Target: a bacterial plasmid stabilization system protein, with the sequence MRDYIFLRQAERYLRKMQPNDQVRIFNALDSLIADASTLDIKSLKGRSDFRLRVGKYRILFREDRENQVYVITSIGSRGDVYK

Starting nanobody (VHH), numbered sequentially along the chain: QVQLVESGGGLVQPGGSLRLSCVASGFTFSEGDMFWMGWFRQAPGKEREGLSRILISEITRTSYSDSVKGRFTISRDNAKNTVYLQMNSLKPEDTAVYYCARSVYDFSSRSFYYYWGQGTQVTVSS

Computed backbone of the complex, before any changes:
């Protein structure tokens, strides 16, 4: 069973979101650990992380293959998440 | 220090039910925190497998492995600092040592790991 964890920025952003949007984020992350091939994921140019699109939100993450965990580094709106 | 103590294991007939408890100490189930707790098991000669997990946060999320989905239910009681596993329709294949775990990410060392309990034996035998 793979897992996902939130770094501080992602956690803080998630806590401020409205409940319906929080559920959308968790559903997307559960899909990421189950079958990533169905998700809108892109590698980021010049970076070691990936972007997952969920509606108007963007989730930045990296895969820790050694520990079989996804590390959620940032959550934000379209332009803000990359800053 | 963080400590997880499982209880509620034992011998049960096929088709029976058991409820496991995992009492946590050294931290609390605060609504301001966000971490996973879960149940794993290990049968003789097999690798430890994840069964179920519950997100300890303002929003409760749970998930189950296919092998236990529909038969096992994870829950928590924040006041008792306890996570439960209700196991119904038990099969001989469910015989194993059951472990409670808490996920940890150490930001300073960038390390992921689990705190583990001591385990409790569940035996399903006709």
């Amino acid at each position: 069973m793979r897992d996902y964890i939130f770094l501080r920025q992602a956690e803080r952003y998630l806590r401020k979101m409205q409940p319906n949007d929080q559920v959308r984020i968790f559903n997307a992350l559960d899909s990421l650990i189950a079958d990533a091939s169905t998700l809108d994921i892109k590698s980021l140019k010049g970076r070691s992380d990936f972007r997952l699109r969920v509606g108007k939100y963007r989730i930045l993450f990296r895969e820790d293959r050694e520990n079989q965990v996804y590390v959620i580094t940032s959550i934000g709106s379209r332009g803000d998440v990359y800053k | 220090q963080v400590q997880l103590v499982e209880s509620g294991g034992g011998l049960v007939q096929p088709g029976g039910s058991l409820r496991l408890s995992c009492v946590a100490s050294g931290f609390t189930f605060s609504e301001g925190d966000m971490f996973w707790m879960g149940w794993f098991r290990q049968a003789p000669g097999k690798e430890r497998e994840g069964l179920s997990r519950i997100l300890i946060s303002e929003i409760t999320r749970t998930s189950y492995s296919d092998s236990v989905k529909g038969r096992f239910t994870i829950s928590r009681d924040n006041a008792k600092n306890t996570v439960y596993l209700q196991m119904n329709s038990l099969k001989p294949e469910d015989t194993a040592v059951y472990y409670c775990a808490r996920s940890v990410y150490d930001f300073s060392s960038r390390s992921f790991y689990y705190y583990w309990g001591q385990g409790t034996q569940v035996t399903v035998s006709s």

All structures and outcomes described here were computed predictions, and none was measured in an experiment.

## I59L

Versus the starting design, which served as the first parent, I59L was predicted to bind equally well. Binder I59, in CDR2, lay against target Q22 and F26, and leucine met the same residues. The two side chains are alike in size and hydrophobicity, so the change in branching probably mattered little. The mutation was not kept.

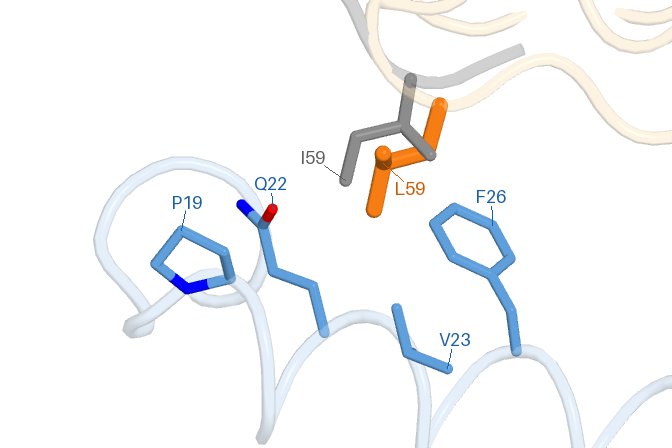
I59L beside target P19, Q22, V23 and F26, with the old side chain in gray, the new one in orange and the target's residues in blue. Throughout, dashed lines are the polar contacts of just the one model drawn; the text counts only contacts that most of the models share.

## G32S

If G32S were made, predicted binding would probably be unaffected. Binder G32, in CDR1, formed a hydrogen bond to target R15 through its backbone. Such a bond needs no particular side chain, and serine preserved it without adding a contact. The parent stayed as it was.

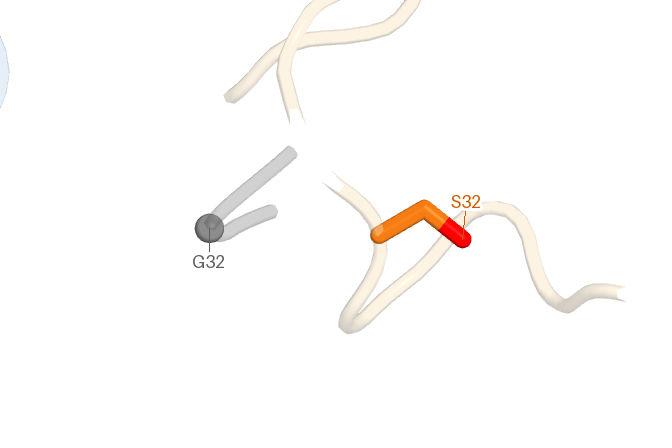
G32S, with the old binder laid onto the new pose and no target residue near enough to be drawn.

## D33Y

The D33Y variant was set against the parent, and its computed binding was indistinguishable. In CDR1, D33 only grazed target R15, whereas the tyrosine rested against target R8. An aromatic ring can stack well with arginine, but this contact brought no evident benefit, and D33 was retained.

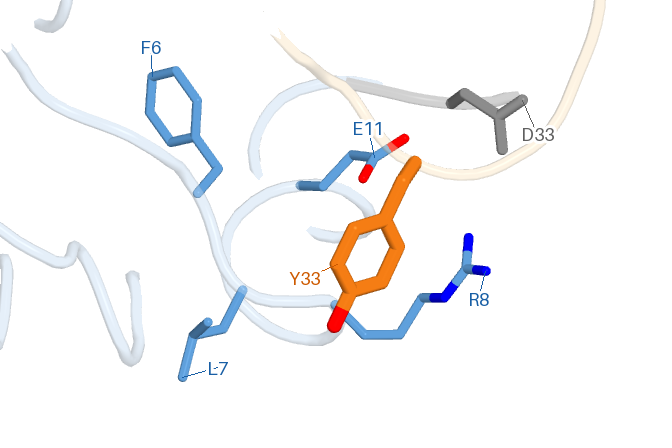
D33Y with target F6, L7, R8 and E11.

## G32D/S57W

With G32D/S57W, the modelled complex seemed more tightly bound. Binder D32 kept the backbone hydrogen bond to target R15. In CDR2, S57 had made no lasting contact, while tryptophan reached target L14, R15 and F26. Binder E31 also gained a backbone hydrogen bond to R15, and binder M34 lost touch with target L14.

A broad indole ring suits a surface made of leucine, phenylalanine and the aliphatic stem of an arginine. The mutations came together, however, so this comparison could not assign the gain to either. The double mutant became the parent.

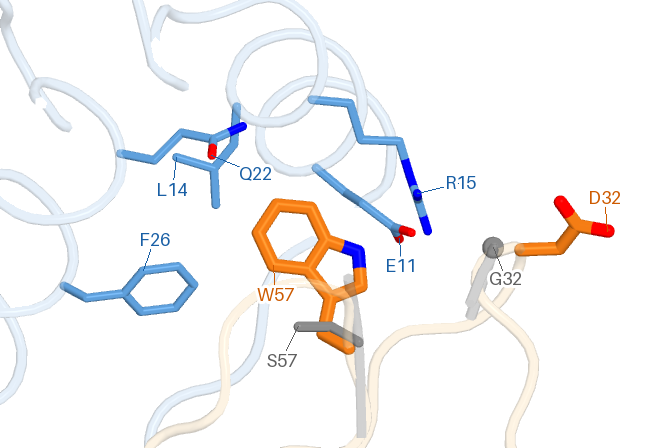
G32D/S57W with target E11, L14, R15, Q22 and F26.

## I59N

I59N likely made the nanobody neither a tighter nor a looser binder than the parent, according to the prediction. The isoleucine's contacts with target Q22 and F26 gave way to a hydrogen bond from asparagine to Q22. The polar bond may have roughly offset the lost nonpolar contact. I59 was retained.

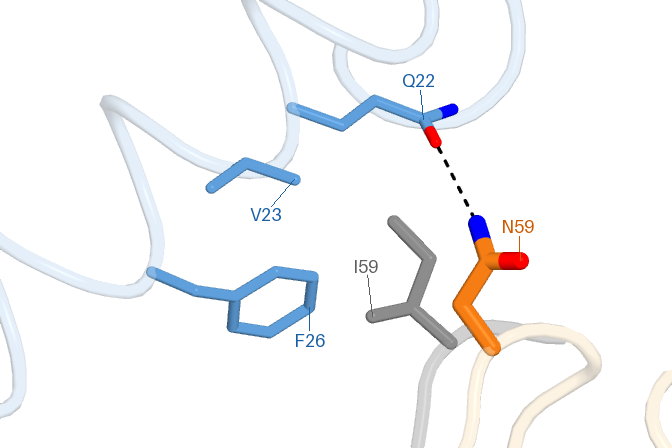
I59N with target Q22, V23 and F26.

## I59Y/R61I

Compared with the parent, I59Y/R61I was predicted to bind worse. In the parent's CDR2, I59 touched target Q22 and F26, while R61 lay along F26, hydrogen-bonded to target N27 and formed a salt bridge with target D30. The variant could not be placed reliably on the target, so its new contacts were unknown.

Isoleucine cannot replace the polar bonds of arginine, and tyrosine may have been too bulky at position 59, but neither possibility was tested alone. Both mutations were dropped.

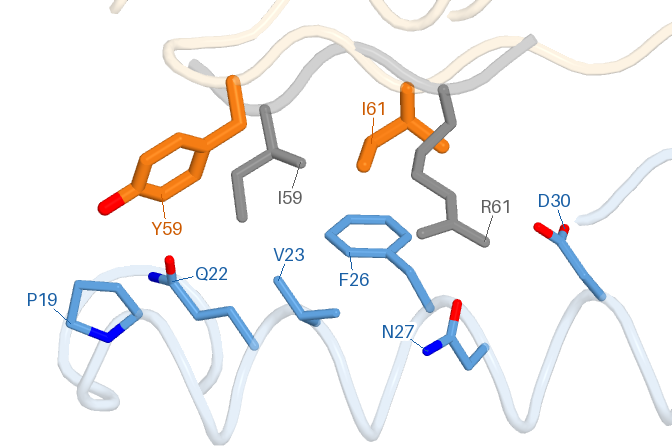
I59Y/R61I with target P19, Q22, V23, F26, N27 and D30.

## W57G

If W57G were made, binding would be expected to stay about the same. Glycine gave up the ring's contacts with target L14, R15 and F26. Elsewhere, binder M34 regained target L14, binder D33 formed a backbone hydrogen bond to target R15, and binder R53 gained a salt bridge with target D30.

These adjustments may have compensated for the missing ring, and the result cautioned against crediting the earlier gain to tryptophan alone. The parent kept W57.

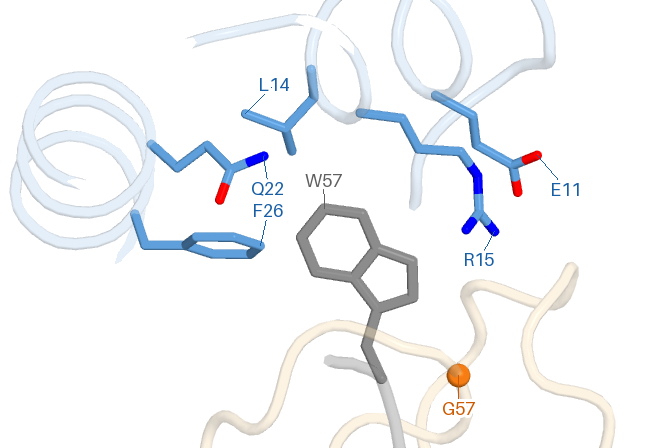
W57G with target E11, L14, R15, Q22 and F26.

## R53K

Set against the parent, the R53K variant showed comparable predicted binding. At this CDR2 position, lysine reproduced the arginine's contacts with target M1 and D3, including the salt bridge to D3, although binder I59 lost contact with target F26. Either positive side chain appeared adequate opposite the aspartate. R53 stayed.

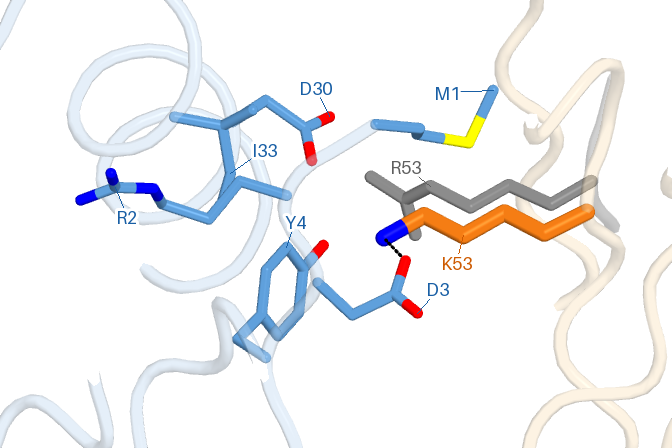
R53K with target M1, R2, D3, Y4, D30 and I33.

## D32W

With D32W, the modelled complex seemed just as tightly bound. The backbone hydrogen bond from binder position 32 to target R15 disappeared, and the tryptophan merely brushed target E11 and R15. Binder W57 picked up a contact with target Q22. The new ring apparently found little surface to cover, and it was not carried forward.

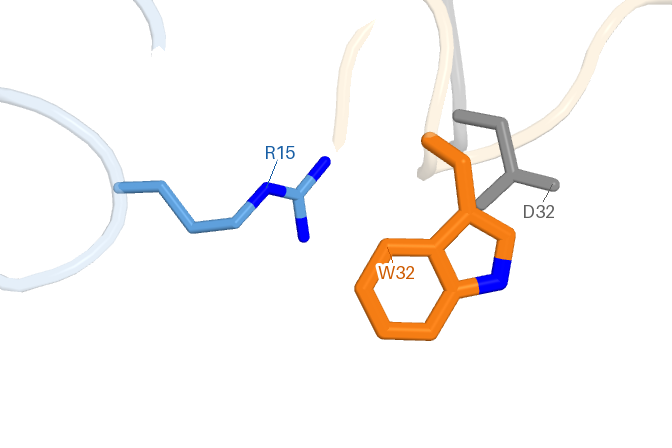
D32W with target R15.

## E31D

E31D likely left predicted affinity where the parent had it. Binder E31, in CDR1, had a backbone hydrogen bond to target R15, while the shorter aspartate made no consistent contact. That bond therefore seemed to contribute little. E31 was retained.

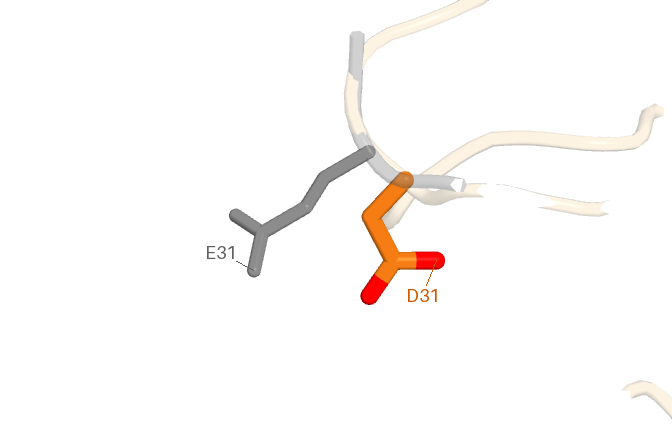
E31D, with no target residue near enough to be drawn.

## R61Y

Versus the parent, R61Y was predicted to bind far better. Arginine had offered a contact with target F26, a hydrogen bond to N27 and a salt bridge with D30. Tyrosine lay along the same target helix across V23, F26, N27 and D30, and hydrogen-bonded to D30 and to both the side chain and the backbone of N27.

Nearby, binder R53 gained a salt bridge with target D30, and target Q22 gained a contact with binder W57 and a hydrogen bond with binder E58. Binder W36 lost its hydrogen bond to the backbone of target Y4, and binder R53 and Y105 lost contact with target M1 and L7, respectively.

Tyrosine probably suited this site because its ring covered successive turns of the helix while its hydroxyl satisfied polar groups, with R53 taking over the charge pairing. This variant became the parent.

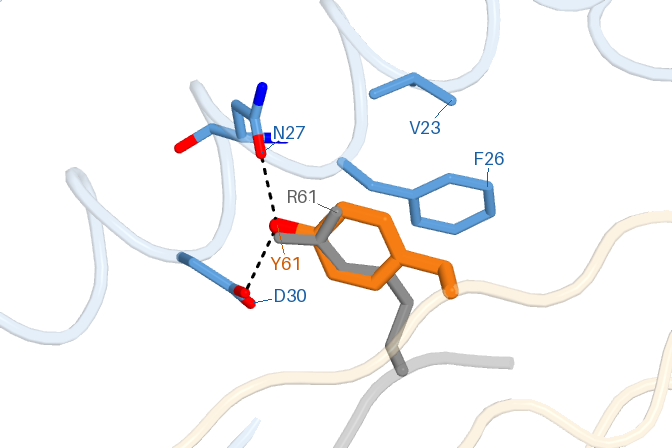
R61Y with target V23, F26, N27 and D30.

## D32S/Y114W

If D32S/Y114W were made, computed binding would probably be unchanged. Serine maintained the backbone hydrogen bond to target R15. In CDR3, Y114 had only skimmed target R2, and tryptophan did no more at target D3. Binder F112 gained a contact with target I5 as binder F107 lost one, and binder Y105 let go of target D64 and V69. Both mutated side chains seemed peripheral, and neither was adopted.

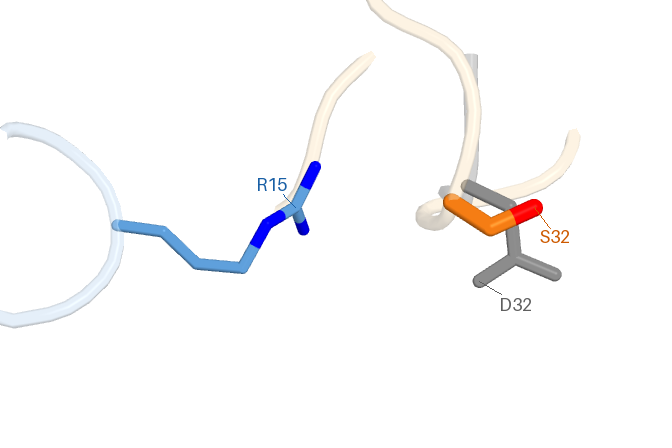
The D32S mutation with target R15.

## D32Y

The D32Y variant was compared with the parent, and its predicted binding was inferior. Tyrosine lost the backbone hydrogen bond to target R15 and made only glancing contact with target E11 and R15. Binder Y61 lost target V23, and binder Y105 lost target D64 and V69. New contacts formed from binder W36 and R53 to target Y4, and from binder W57 to target E11.

The contacts did not clearly explain the decline. Tryptophan had lost the same backbone bond without penalty in an earlier parent, and the Y105 losses had been tolerated in D32S/Y114W. The parent kept D32.

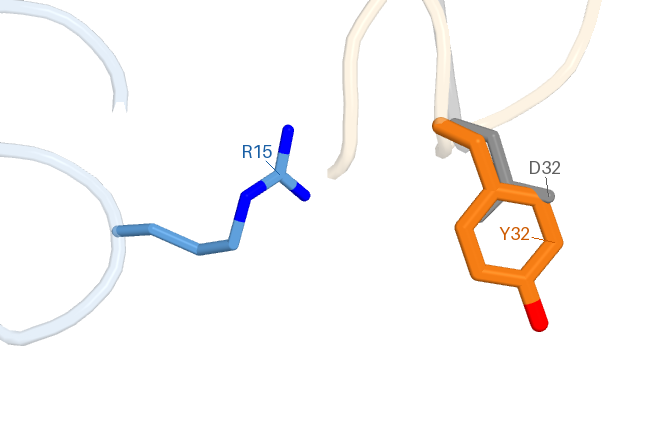
D32Y with target R15.

## S111R

With S111R, the predicted complex seemed as tightly bound as before. Serine and arginine at this CDR3 position each made only marginal contact with target N67. The added charge apparently found no partner, and the mutation was not kept.

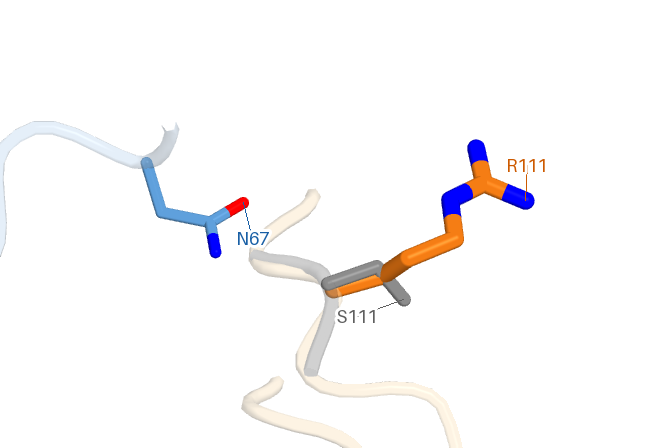
S111R with target N67.

## R110G

R110G likely made the nanobody a looser binder than the parent, as modelled. In CDR3, R110 sat near the similarly charged target R62 and formed a backbone hydrogen bond to target N67. Glycine removed the apparent repulsion and kept the bond. Binder Y105 lost target D64 and V69, and binder F112 gained target I5 but lost R2. Binder W57 and Y114 gained hydrogen bonds to target E11 and D3, respectively.

The contacts at position 110 did not account for the loss. One possibility is that glycine made the loop more flexible and so more costly to order on binding. R110 was retained.

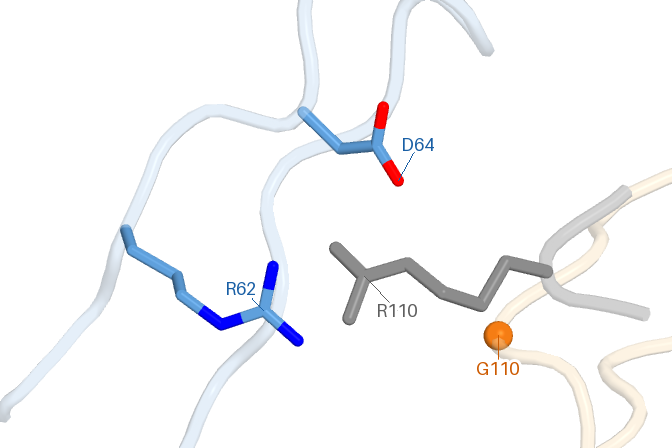
R110G with target R62 and D64.

## E58I

Versus the parent, E58I was predicted to bind better. In CDR2, E58 had formed a salt bridge with target R15 and a hydrogen bond with target Q22. Isoleucine replaced these with a nonpolar contact against R15, and binder D32 lost its backbone hydrogen bond to that residue.

Exposed polar pairs often yield little net energy because both partners must shed water, so covering the arginine's aliphatic stem may have been worth more. The mutation was kept.

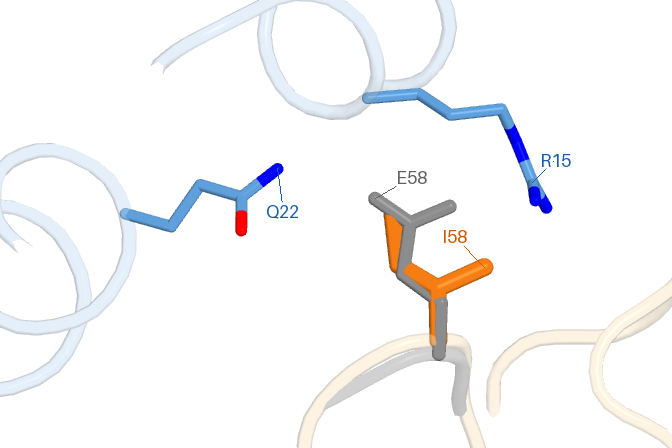
E58I with target R15 and Q22.

## The best design and what the predictions favored

The best design carried G32D/S57W/E58I/R61Y. It was predicted to bind far better than the starting nanobody, and its interface was modelled with confidence.

Final sequence: QVQLVESGGGLVQPGGSLRLSCVASGFTFSEDDMFWMGWFRQAPGKEREGLSRILIWIITYTSYSDSVKGRFTISRDNAKNTVYLQMNSLKPEDTAVYYCARSVYDFSSRSFYYYWGQGTQVTVSS

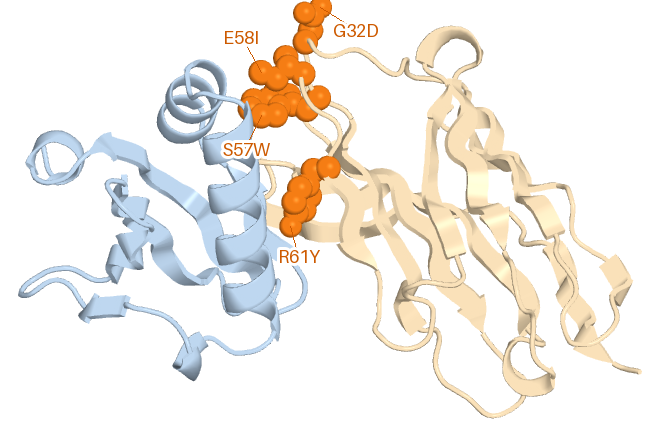
The whole final complex, with the target in pale blue, the binder in pale orange and the side chains that differ from the start as orange spheres.

The predictions favored a CDR2 that covered the target's helices with aromatic and aliphatic side chains. The clearest preference was for tyrosine at binder position 61, combining ring contact with hydrogen bonds to target N27 and D30. Isoleucine was preferred to glutamate at position 58, opposite target R15. Binder W36, L55, W57, I59 and Y61 surrounded target F26, although earlier parents tolerated glycine at 57 and leucine or asparagine at 59. A positive side chain at binder position 53 paired with target D3, and in the final design with D30 as well.

On the target's strands and adjoining loops, the favored design used the CDR3 aromatics Y105, F107 and F112, which between them covered target I5, L7 and V69. Substitutes for these were not tested.

Larger side chains at binder positions 32, 33, 111 and 114 offered no predicted advantage over those of the best design. The changes the predictions argued against were tyrosine at 32, glycine at 110 and the I59Y/R61I combination.